# Fitting a nanobody to a Nocardia acyl carrier protein

The starting design is a 113-residue nanobody that sits against a largely helical face of its target, an acyl carrier protein from Nocardia. All structures and effects on binding described here are inferred by computation rather than measured.

Target: MTVLTSDSLKEIMQVVAHDPELAFDDNFLDTEFGEYDFDSLAVLELVTRIQKQCNLTIPDDVLEKLATPRDLLDYVSQQVGVSKK

Starting binder: EVQLVESGGGVVQPGGSLRLSCVASRINVSFHLMAWYRQTPGNQRDWLATIYPNGKLEYADSVKGRFTVSRDNAKNTVYLQMNSLRPEDTALYYCRDDTYGYWGQGTLVTVSS

Predicted starting complex, target first:
């Protein structure tokens, strides 16, 4: 199943960073992507991989607000939990 | 800080049943992947079961048909119903919020005559 978890997000970030030894600490969820040296293109690649892997679309106005791993994990998890109502 | 507190572990005879509980705070279990794992000494933690935000359930082959994961959203609690228990099910059982990556402290299950 291709839902997003903290573990899978870390793996994708390591791929995008080209650094399989990129380290994460206890503050991972609330550390902004820019603090991992992810510029706007790296964040776009990260999001693109997530959209493909999870088979979902993240609208541009939502994407602009996703500053941290917590923001991204919460959005994707809510999409899995929300049936079409 | 997210806290997950497991309970319901104990000593049970082979063939018996136990129901484990995992009470969560500072998350809503209905929006996260919640999972159960177990660990024996000297080994890695083994995944057992997951309940998805949309209610989808997944099980490891080793427990499929014997264990059932469920959730009570009003109590913010996830359960593991364990039936037909065997001596090899003896382990420390953990609840995990797989979305955020937080572990509970574990509850011990011993299956012994």
């Amino acid at each position: 199943m291709t839902v997003l978890t903290s573990d899978s997000l870390k793996e994708i970030m390591q791929v995008v960073a080209h650094d399989p030894e990129l380290a994460f600490d206890d503050n991972f969820l609330d550390t902004e992507f820019g603090e991992y040296d992810f510029d706007s293109l790296a964040v776009l690649e990260l999001v693109t991989r997530i959209q493909k892997q999870c088979n979902l679309t993240i609208p541009d106005d939502v994407l602009e607000k996703l500053a941290t791993p917590r923001d991204l994990l919460d959005y994707v998890s809510q999409q899995v939990g929300v049936s079409k109502k | 800080e997210v806290q997950l507190v497991e309970s319901g572990g104990g000593v049970v005879q082979p063939g018996g049943s136990l129901r484990l509980s995992c009470v969560a705070s500072r998350i809503n279990v209905s929006f996260h992947l919640m999972a159960w794992y177990r660990q024996t000494p000297g080994n890695q933690r083994d995944w057992l079961a997951t309940i998805y935000p949309n209610g989808k359930l997944e099980y490891a082959d080793s427990v499929k048909g014997r264990f059932t994961v469920s959730r009570d959203n009003a109590k913010n609690t996830v359960y593991l119903q364990m039936n037909s228990l065997r001596p090899e099910d003896t382990a420390l059982y953990y609840c995990r919020d797989d979305t955020y990556g937080y572990w509970g402290q574990g509850t011990l299950v011993t299956v012994s005559s």

Residues are numbered sequentially along each chain, not by an antibody scheme.

The binder's third loop, CDR3, supplies most of the interface. Its Tyr100 lies against target Leu29, Arg70 and Asp74 and hydrogen-bonds to the last two, while its Tyr102 also rests on target Leu29. Binder Thr99 and Gly101 make backbone hydrogen bonds with target Ser6, and binder Arg96 forms a salt bridge with target Asp7. From CDR1 and CDR2, Leu33 and Tyr52 meet target Val3, and Pro53 meets target Val80.

Every mutation is in the binder, and each mutant is built from, and compared with, the best design so far.

## 1. Tyr100Phe

Would Tyr100Phe strengthen the binder's predicted grip on the target?

Result: No, the predicted grip is far weaker. Tyr100 hydrogen-bonds to target Arg70 and Asp74, whereas the mutant cannot be placed reliably on the target. Phenylalanine keeps the ring and lacks only the hydroxyl, which suggests that this charged patch needs a polar partner.

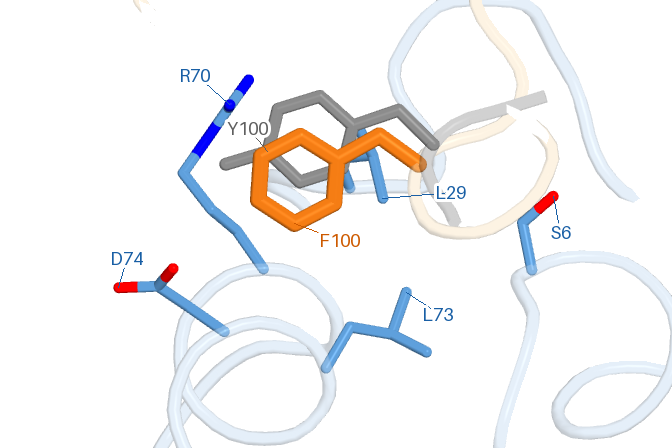
Tyr100Phe beside target Leu29, Arg70 and Asp74, with the old side chain gray, the new one orange and target residues blue. Only one of the repeated predictions is pictured each time, with dashes for its possible hydrogen bonds; some don't hold up in repeat predictions, and the text doesn't count them.

## 2. Pro53Phe + Asn54Tyr

Does Pro53Phe + Asn54Tyr do anything to predicted binding?

Result: Yes, it greatly weakens predicted binding. In CDR2, Pro53 sits against target Val80 and Asn54 grazes it; the mutant has no dependable bound arrangement. Two large rings may crowd the site, or losing proline may loosen the loop.

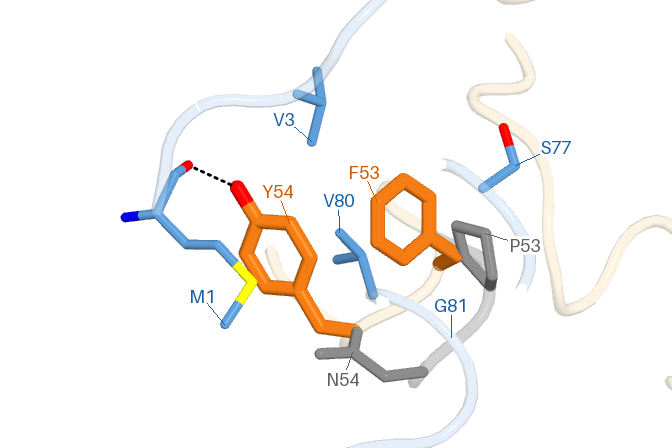
Pro53Phe + Asn54Tyr, shown with target Val3, Ser77 and Val80.

## 3. Gly55Asp + Tyr102Phe

If the binder carried Gly55Asp + Tyr102Phe, would its modelled binding get stronger?

Result: Yes, modelled binding gets stronger, and both mutations are carried forward. Binder Phe102 rests on target Leu29 as the tyrosine did, so that hydrophobic contact appears not to need a hydroxyl. Binder position 55 has no stable target contact before or after. Either mutation could account for the gain.

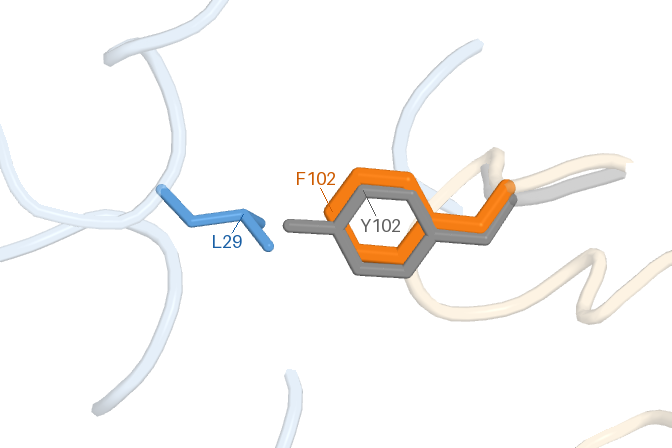
Tyr102Phe next to target Leu29.

## 4. Phe31Leu + Asn54Ser

Suppose the best design so far acquires Phe31Leu + Asn54Ser. Which way is binding expected to move?

Result: Sharply downward, by prediction. In CDR1, Phe31 leans on target Gln78, while leucine only brushes target Ser77. Binder Asn54, which now lies against target Val80 and Lys84, becomes a serine with no lasting contact. Shorter reach may be the cost, though the two effects cannot be separated.

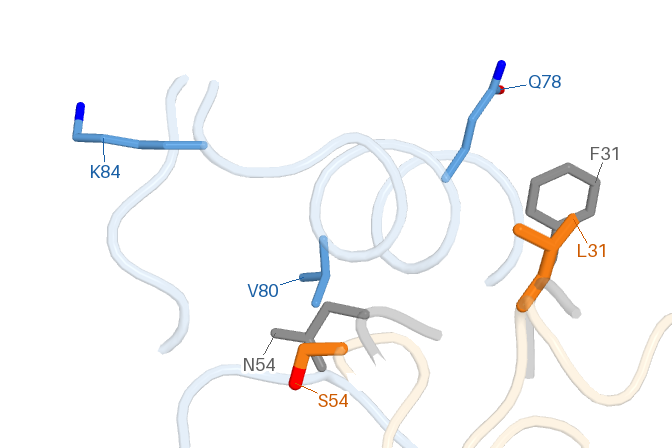
Phe31Leu + Asn54Ser with target Gln78, Val80 and Lys84.

## 5. Thr99Ile + Gly101Pro

Is the Thr99Ile + Gly101Pro mutant predicted to be better, worse or tied?

Result: Far worse. Both original residues make backbone hydrogen bonds with target Ser6, and no convincing complex emerges once they are replaced. Proline lacks a backbone NH and cannot adopt many of glycine's conformations, so it may disrupt this pairing. The isoleucine may contribute too.

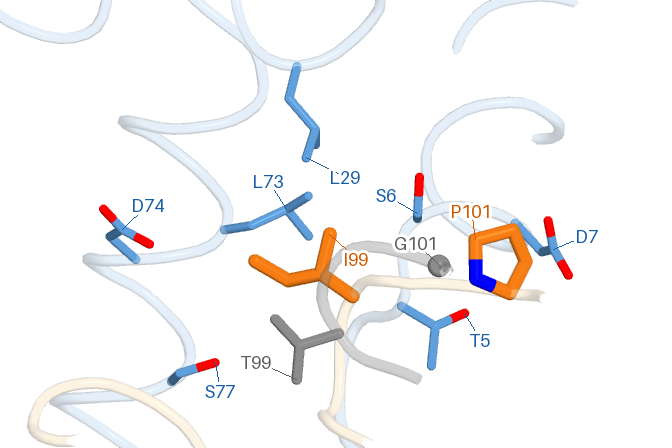
Thr99Ile + Gly101Pro with target Ser6, Leu29 and Leu73.

## 6. Tyr52Ala + Asp98Glu

Could Tyr52Ala + Asp98Glu give the binder a tighter computed hold?

Result: Yes, the computed hold is tighter, and both mutations are kept. Binder Ala52 gives up the tyrosine's contact with target Val3. Binder Asp98 skims target Thr5 and Ser6, while the longer Glu98 comes near target Asp7, a like charge. Neither change looks favorable in itself. Binder Phe31 gains a backbone hydrogen bond to target Ser77, so the loops may have resettled, but the contacts do not fully explain the gain.

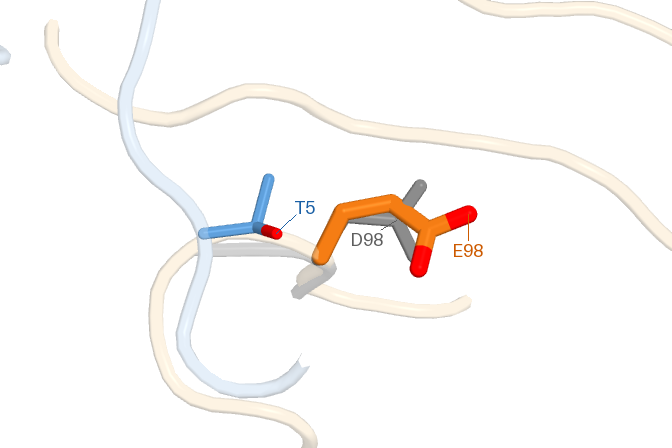
Asp98Glu near target Thr5.

## 7. Tyr100Leu

Would Tyr100Leu strengthen the modelled grip?

Result: No, it weakens the modelled grip severely. Binder Tyr100 spans target Leu29, Arg70, Leu73 and Asp74 and hydrogen-bonds to the aspartate. Leucine retains only the two hydrophobic partners, and binder Leu33 loses target Val3. A new hydrogen bond from binder His32 to target Asp74 and a contact between binder Thr99 and target Leu73 do not compensate. As in mutant 1, a purely hydrophobic side chain seems insufficient.

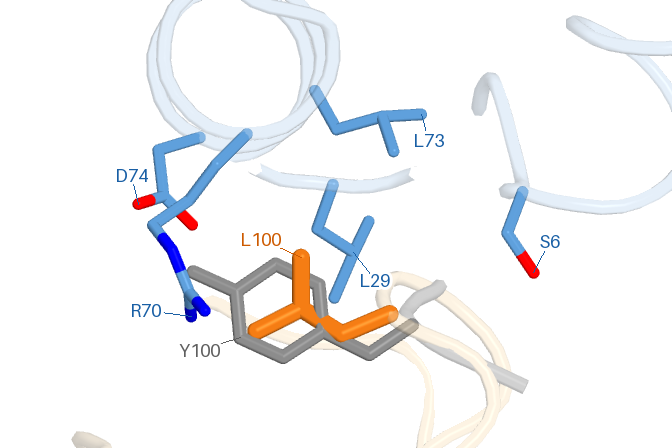
Tyr100Leu among target Leu29, Arg70, Leu73 and Asp74.

## 8. Thr99Ile

Does Thr99Ile on its own affect computed binding?

Result: Yes, computed binding weakens. Isoleucine preserves the backbone hydrogen bond with target Ser6 and adds contacts with target Val3 and Leu73, so the contacts do not explain the loss. Perhaps replacing threonine's hydroxyl with a bulkier, nonpolar group strains the loop.

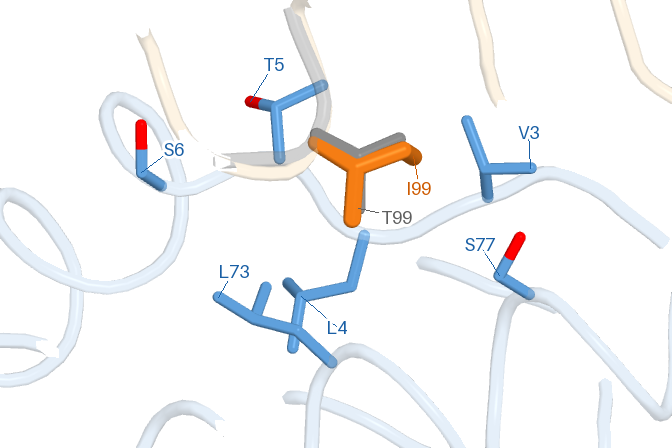
Thr99Ile with target Val3, Ser6 and Leu73.

## 9. Asn54Asp

If the binder carried Asn54Asp, would predicted binding get stronger?

Result: No, predicted binding stays about the same, and Asn54 is retained. Both side chains lie against target Val80 and Lys84. Their shapes are similar, and the added negative charge brings no evident benefit despite the nearby lysine.

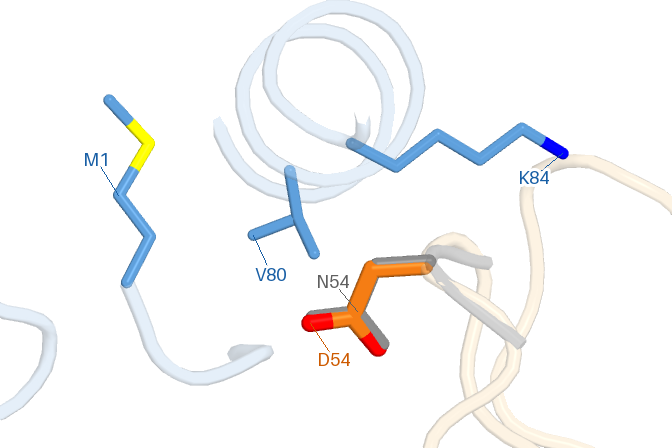
Asn54Asp beside target Val80 and Lys84.

## 10. Asp55Glu

If the best design so far acquires Asp55Glu, in which direction does modelled binding move?

Result: Probably nowhere; modelled binding is roughly flat, and Asp55 stays. By this stage it forms a salt bridge with target Lys84, and glutamate does the same. A flexible lysine can plausibly accommodate either length of acid.

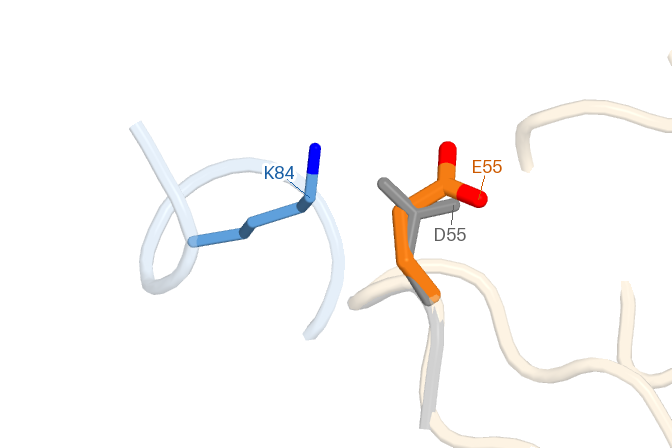
Asp55Glu with target Lys84.

## 11. Phe31Thr + Thr99Asn

Which label fits the prediction for Phe31Thr + Thr99Asn: better, worse or tie?

Result: Worse, by a wide margin. Binder Thr31 keeps the backbone bond to target Ser77 but loses the ring's contact with target Gln78. Binder Asn99 keeps the backbone bond with target Ser6 and adds a hydrogen bond to target Ser77, while binder Asp55 gains a salt bridge with target Lys85. These contacts leave the drop unexplained, although mutant 8 makes the loss of Thr99 a suspect.

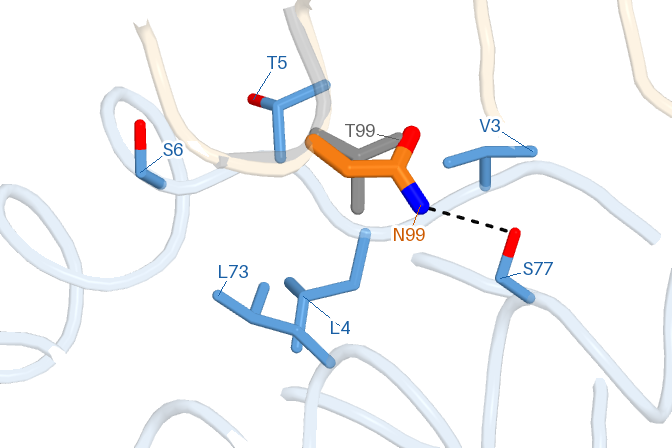
Thr99Asn with target Ser6, Leu73 and Ser77.

## 12. Phe31Asn

Could Phe31Asn tighten the predicted hold on the target?

Result: Yes, the predicted hold tightens, and Asn31 is carried forward. Phenylalanine's contact with target Gln78 and its backbone bond to target Ser77 give way to a glancing touch on that serine. The contacts offer no clear reason for the gain. Since the ring is dispensable here, its loss alone is unlikely to explain mutants 4 and 11.

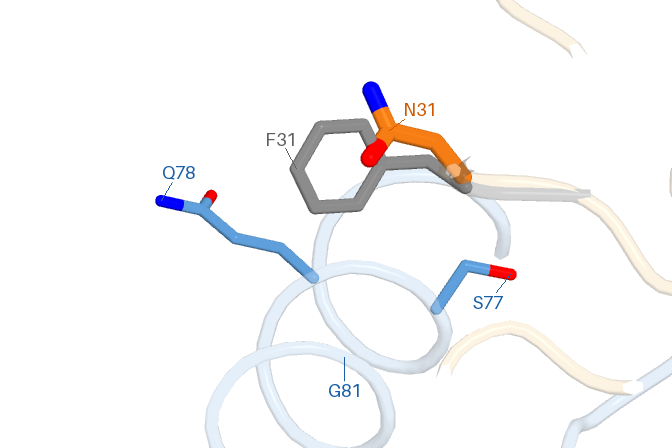
Phe31Asn near target Ser77, Gln78 and Gly81.

## 13. Arg96Ile + Tyr100Pro

Would Arg96Ile + Tyr100Pro strengthen the computed grip?

Result: No, the computed grip is much weaker, with no trustworthy placement of the binder. Isoleucine cannot reproduce Arg96's salt bridge with target Asp7. Proline lacks the ring and hydroxyl that Tyr100 sets against target Leu29, Arg70, Leu73 and Asp74, and it may disturb the backbone bond that this position now makes to target Ser6. Either loss could be costly.

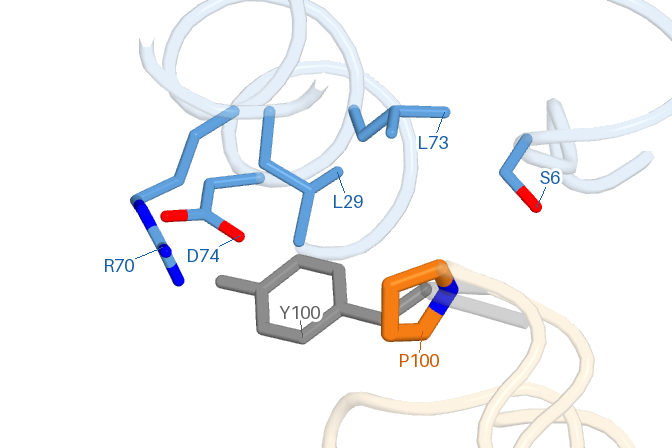
Tyr100Pro, overlaid on the earlier design's pose, with target Ser6, Leu29, Arg70 and Asp74.

## 14. Asp55Pro + Arg96Tyr

Does Asp55Pro + Arg96Tyr change modelled binding?

Result: Yes, modelled binding falls steeply. Binder Arg96's salt bridge with target Asp7 becomes a faint contact from an uncharged tyrosine. Binder Pro55 loses the aspartate's light touch on target Lys85, and binder Pro53 comes away from target Val3 and Val80. Binder Glu98 no longer sits near target Asp7, but any relief from repulsion is apparently outweighed by the lost bridge, the changes in CDR2, or both.

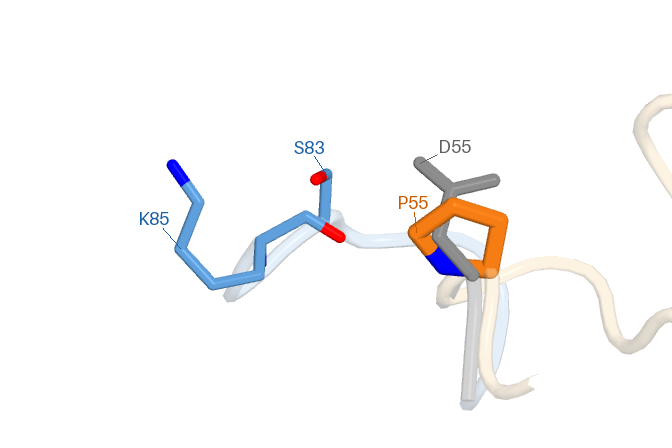
Asp55Pro with target Ser83 and Lys85.

## 15. Asp55Gly + Thr99Ile

If the binder carried Asp55Gly + Thr99Ile, would it be expected to bind more strongly?

Result: No, it is expected to bind far more weakly. Binder Ile99 keeps the backbone bond with target Ser6 and presses against target Ser77. Binder Gly55 loses the marginal contact with target Lys85, and binder Pro53 loses target Val3. The drop exceeds that of Thr99Ile alone, hinting that Asp55 is useful, although binder position 31 has also changed since then.

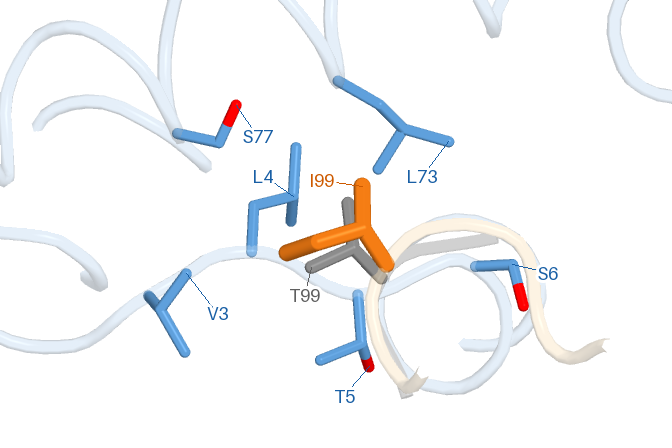
Thr99Ile with target Val3, Ser6 and Ser77.

## 16. Asn31Met + Gly101Gln

Suppose the best design so far takes on Asn31Met + Gly101Gln. Where does predicted binding go?

Result: Predicted binding goes a long way down. Beforehand, binder Asn31 just reaches target Ser77 and binder Gly101 makes a backbone bond to target Ser6; afterward, the binder's position is uncertain. Together with mutant 5, this suggests that position 101 needs glycine's small size or flexibility, though neither mutant isolates it.

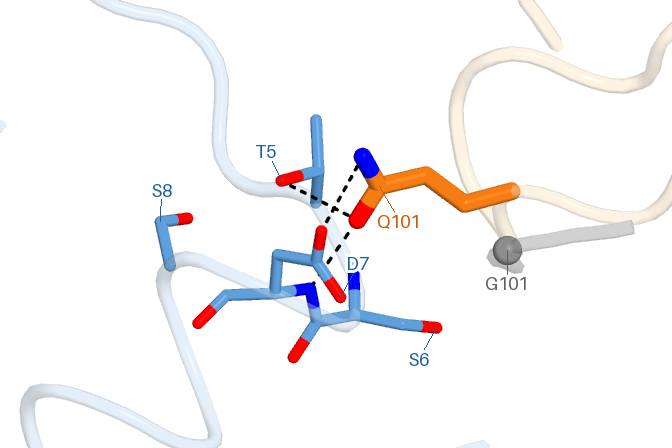
Gly101Gln with target Thr5, Ser6, Asp7 and Ser8.

## 17. Phe102Leu

Does the Phe102Leu mutant come out better, worse or tied in the prediction?

Result: Much worse. Binder Phe102 rests on target Leu29, whereas leucine finds no steady partner. The backbone bonds from binder Tyr100 and Gly101 to target Ser6 also disappear. Tyrosine and phenylalanine both make the contact, so an aromatic ring here may brace the neighboring stretch of CDR3.

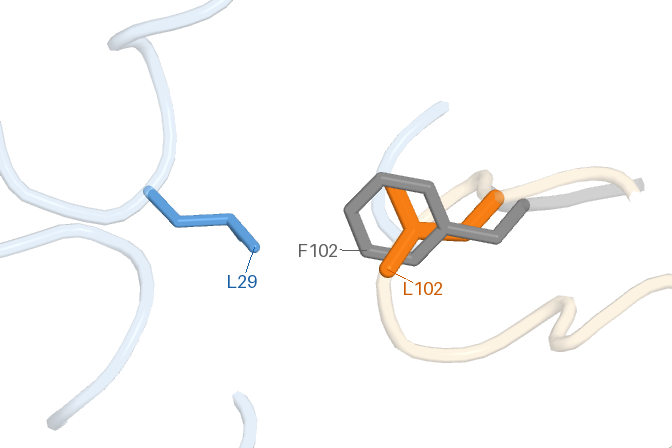
Phe102Leu with target Leu29.

## 18. Asn54Arg + Asp55Asn

Could Asn54Arg + Asp55Asn give a tighter modelled hold?

Result: No, the modelled hold is far looser. Binder position 54 leaves target Val80 to lie against target Ser83 and hydrogen-bond to it. Binder Asn55 loses the slight contact with target Lys85, while binder Thr99 gains one with target Leu73. Both mutations make CDR2 more positive, which may suit the target's lysine-bearing tail poorly.

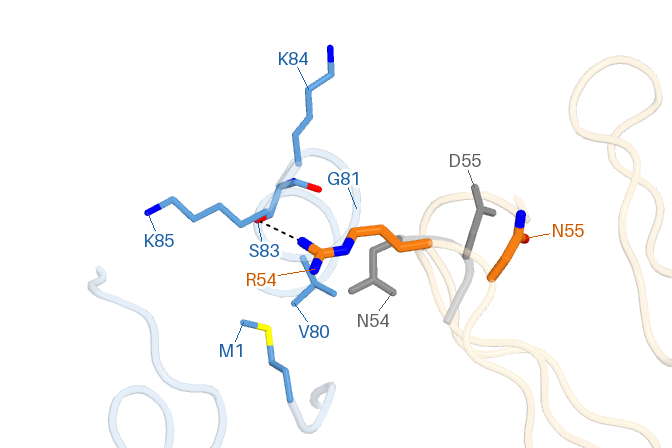
Asn54Arg + Asp55Asn with target Val80, Ser83, Lys84 and Lys85.

## The final design

The best design overall is mutant 12, which carries Phe31Asn + Tyr52Ala + Gly55Asp + Asp98Glu + Tyr102Phe. It is predicted to bind far better than the starting design, and its interface is modelled with confidence.

Final binder: EVQLVESGGGVVQPGGSLRLSCVASRINVSNHLMAWYRQTPGNQRDWLATIAPNDKLEYADSVKGRFTVSRDNAKNTVYLQMNSLRPEDTALYYCRDETYGFWGQGTLVTVSS

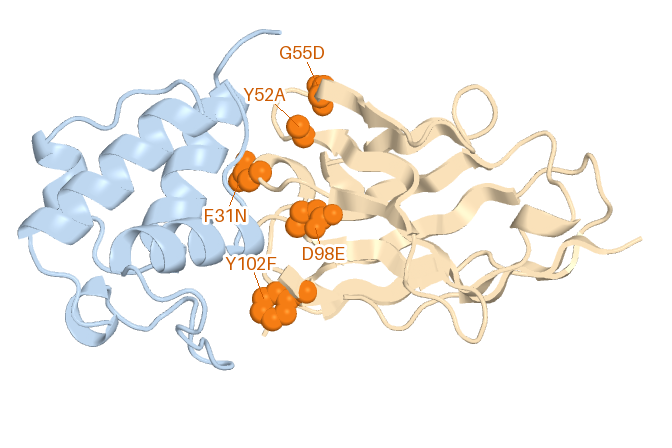
The whole final complex, with the target pale blue, the binder pale orange and side chains that differ from the start as orange spheres.

## What this target wants from a binder

The predictions favor an interface carried by CDR3. They call for tyrosine at binder position 100, with its ring against target Leu29 and Leu73 and a hydrogen bond to target Asp74. They also favor an aromatic ring at binder position 102, over target Leu29, and threonine at position 99, pairing its backbone with target Ser6. Binder Gly101 beside that serine and binder Arg96 opposite target Asp7 look worth keeping, though each is changed only alongside another mutation.

At the edge, the favored design covers target Val3 and Val80 with binder Leu33, Pro53 and Asn54. Aspartate serves about as well at binder position 54, and either acid suits position 55. Asparagine is preferred to phenylalanine at binder position 31, while binder Ala52 and Glu98 are supported only as a pair.

The predictions argue against a purely hydrophobic residue at binder position 100, a bulkier one at 99, or loss of the ring at 102. Less directly, they discourage replacing Gly101 or Arg96, and adding large rings or positive charge around binder positions 53 to 55. Extra contacts alone are a poor guide: the favored changes preserve the CDR3 core, and some give up contacts around it.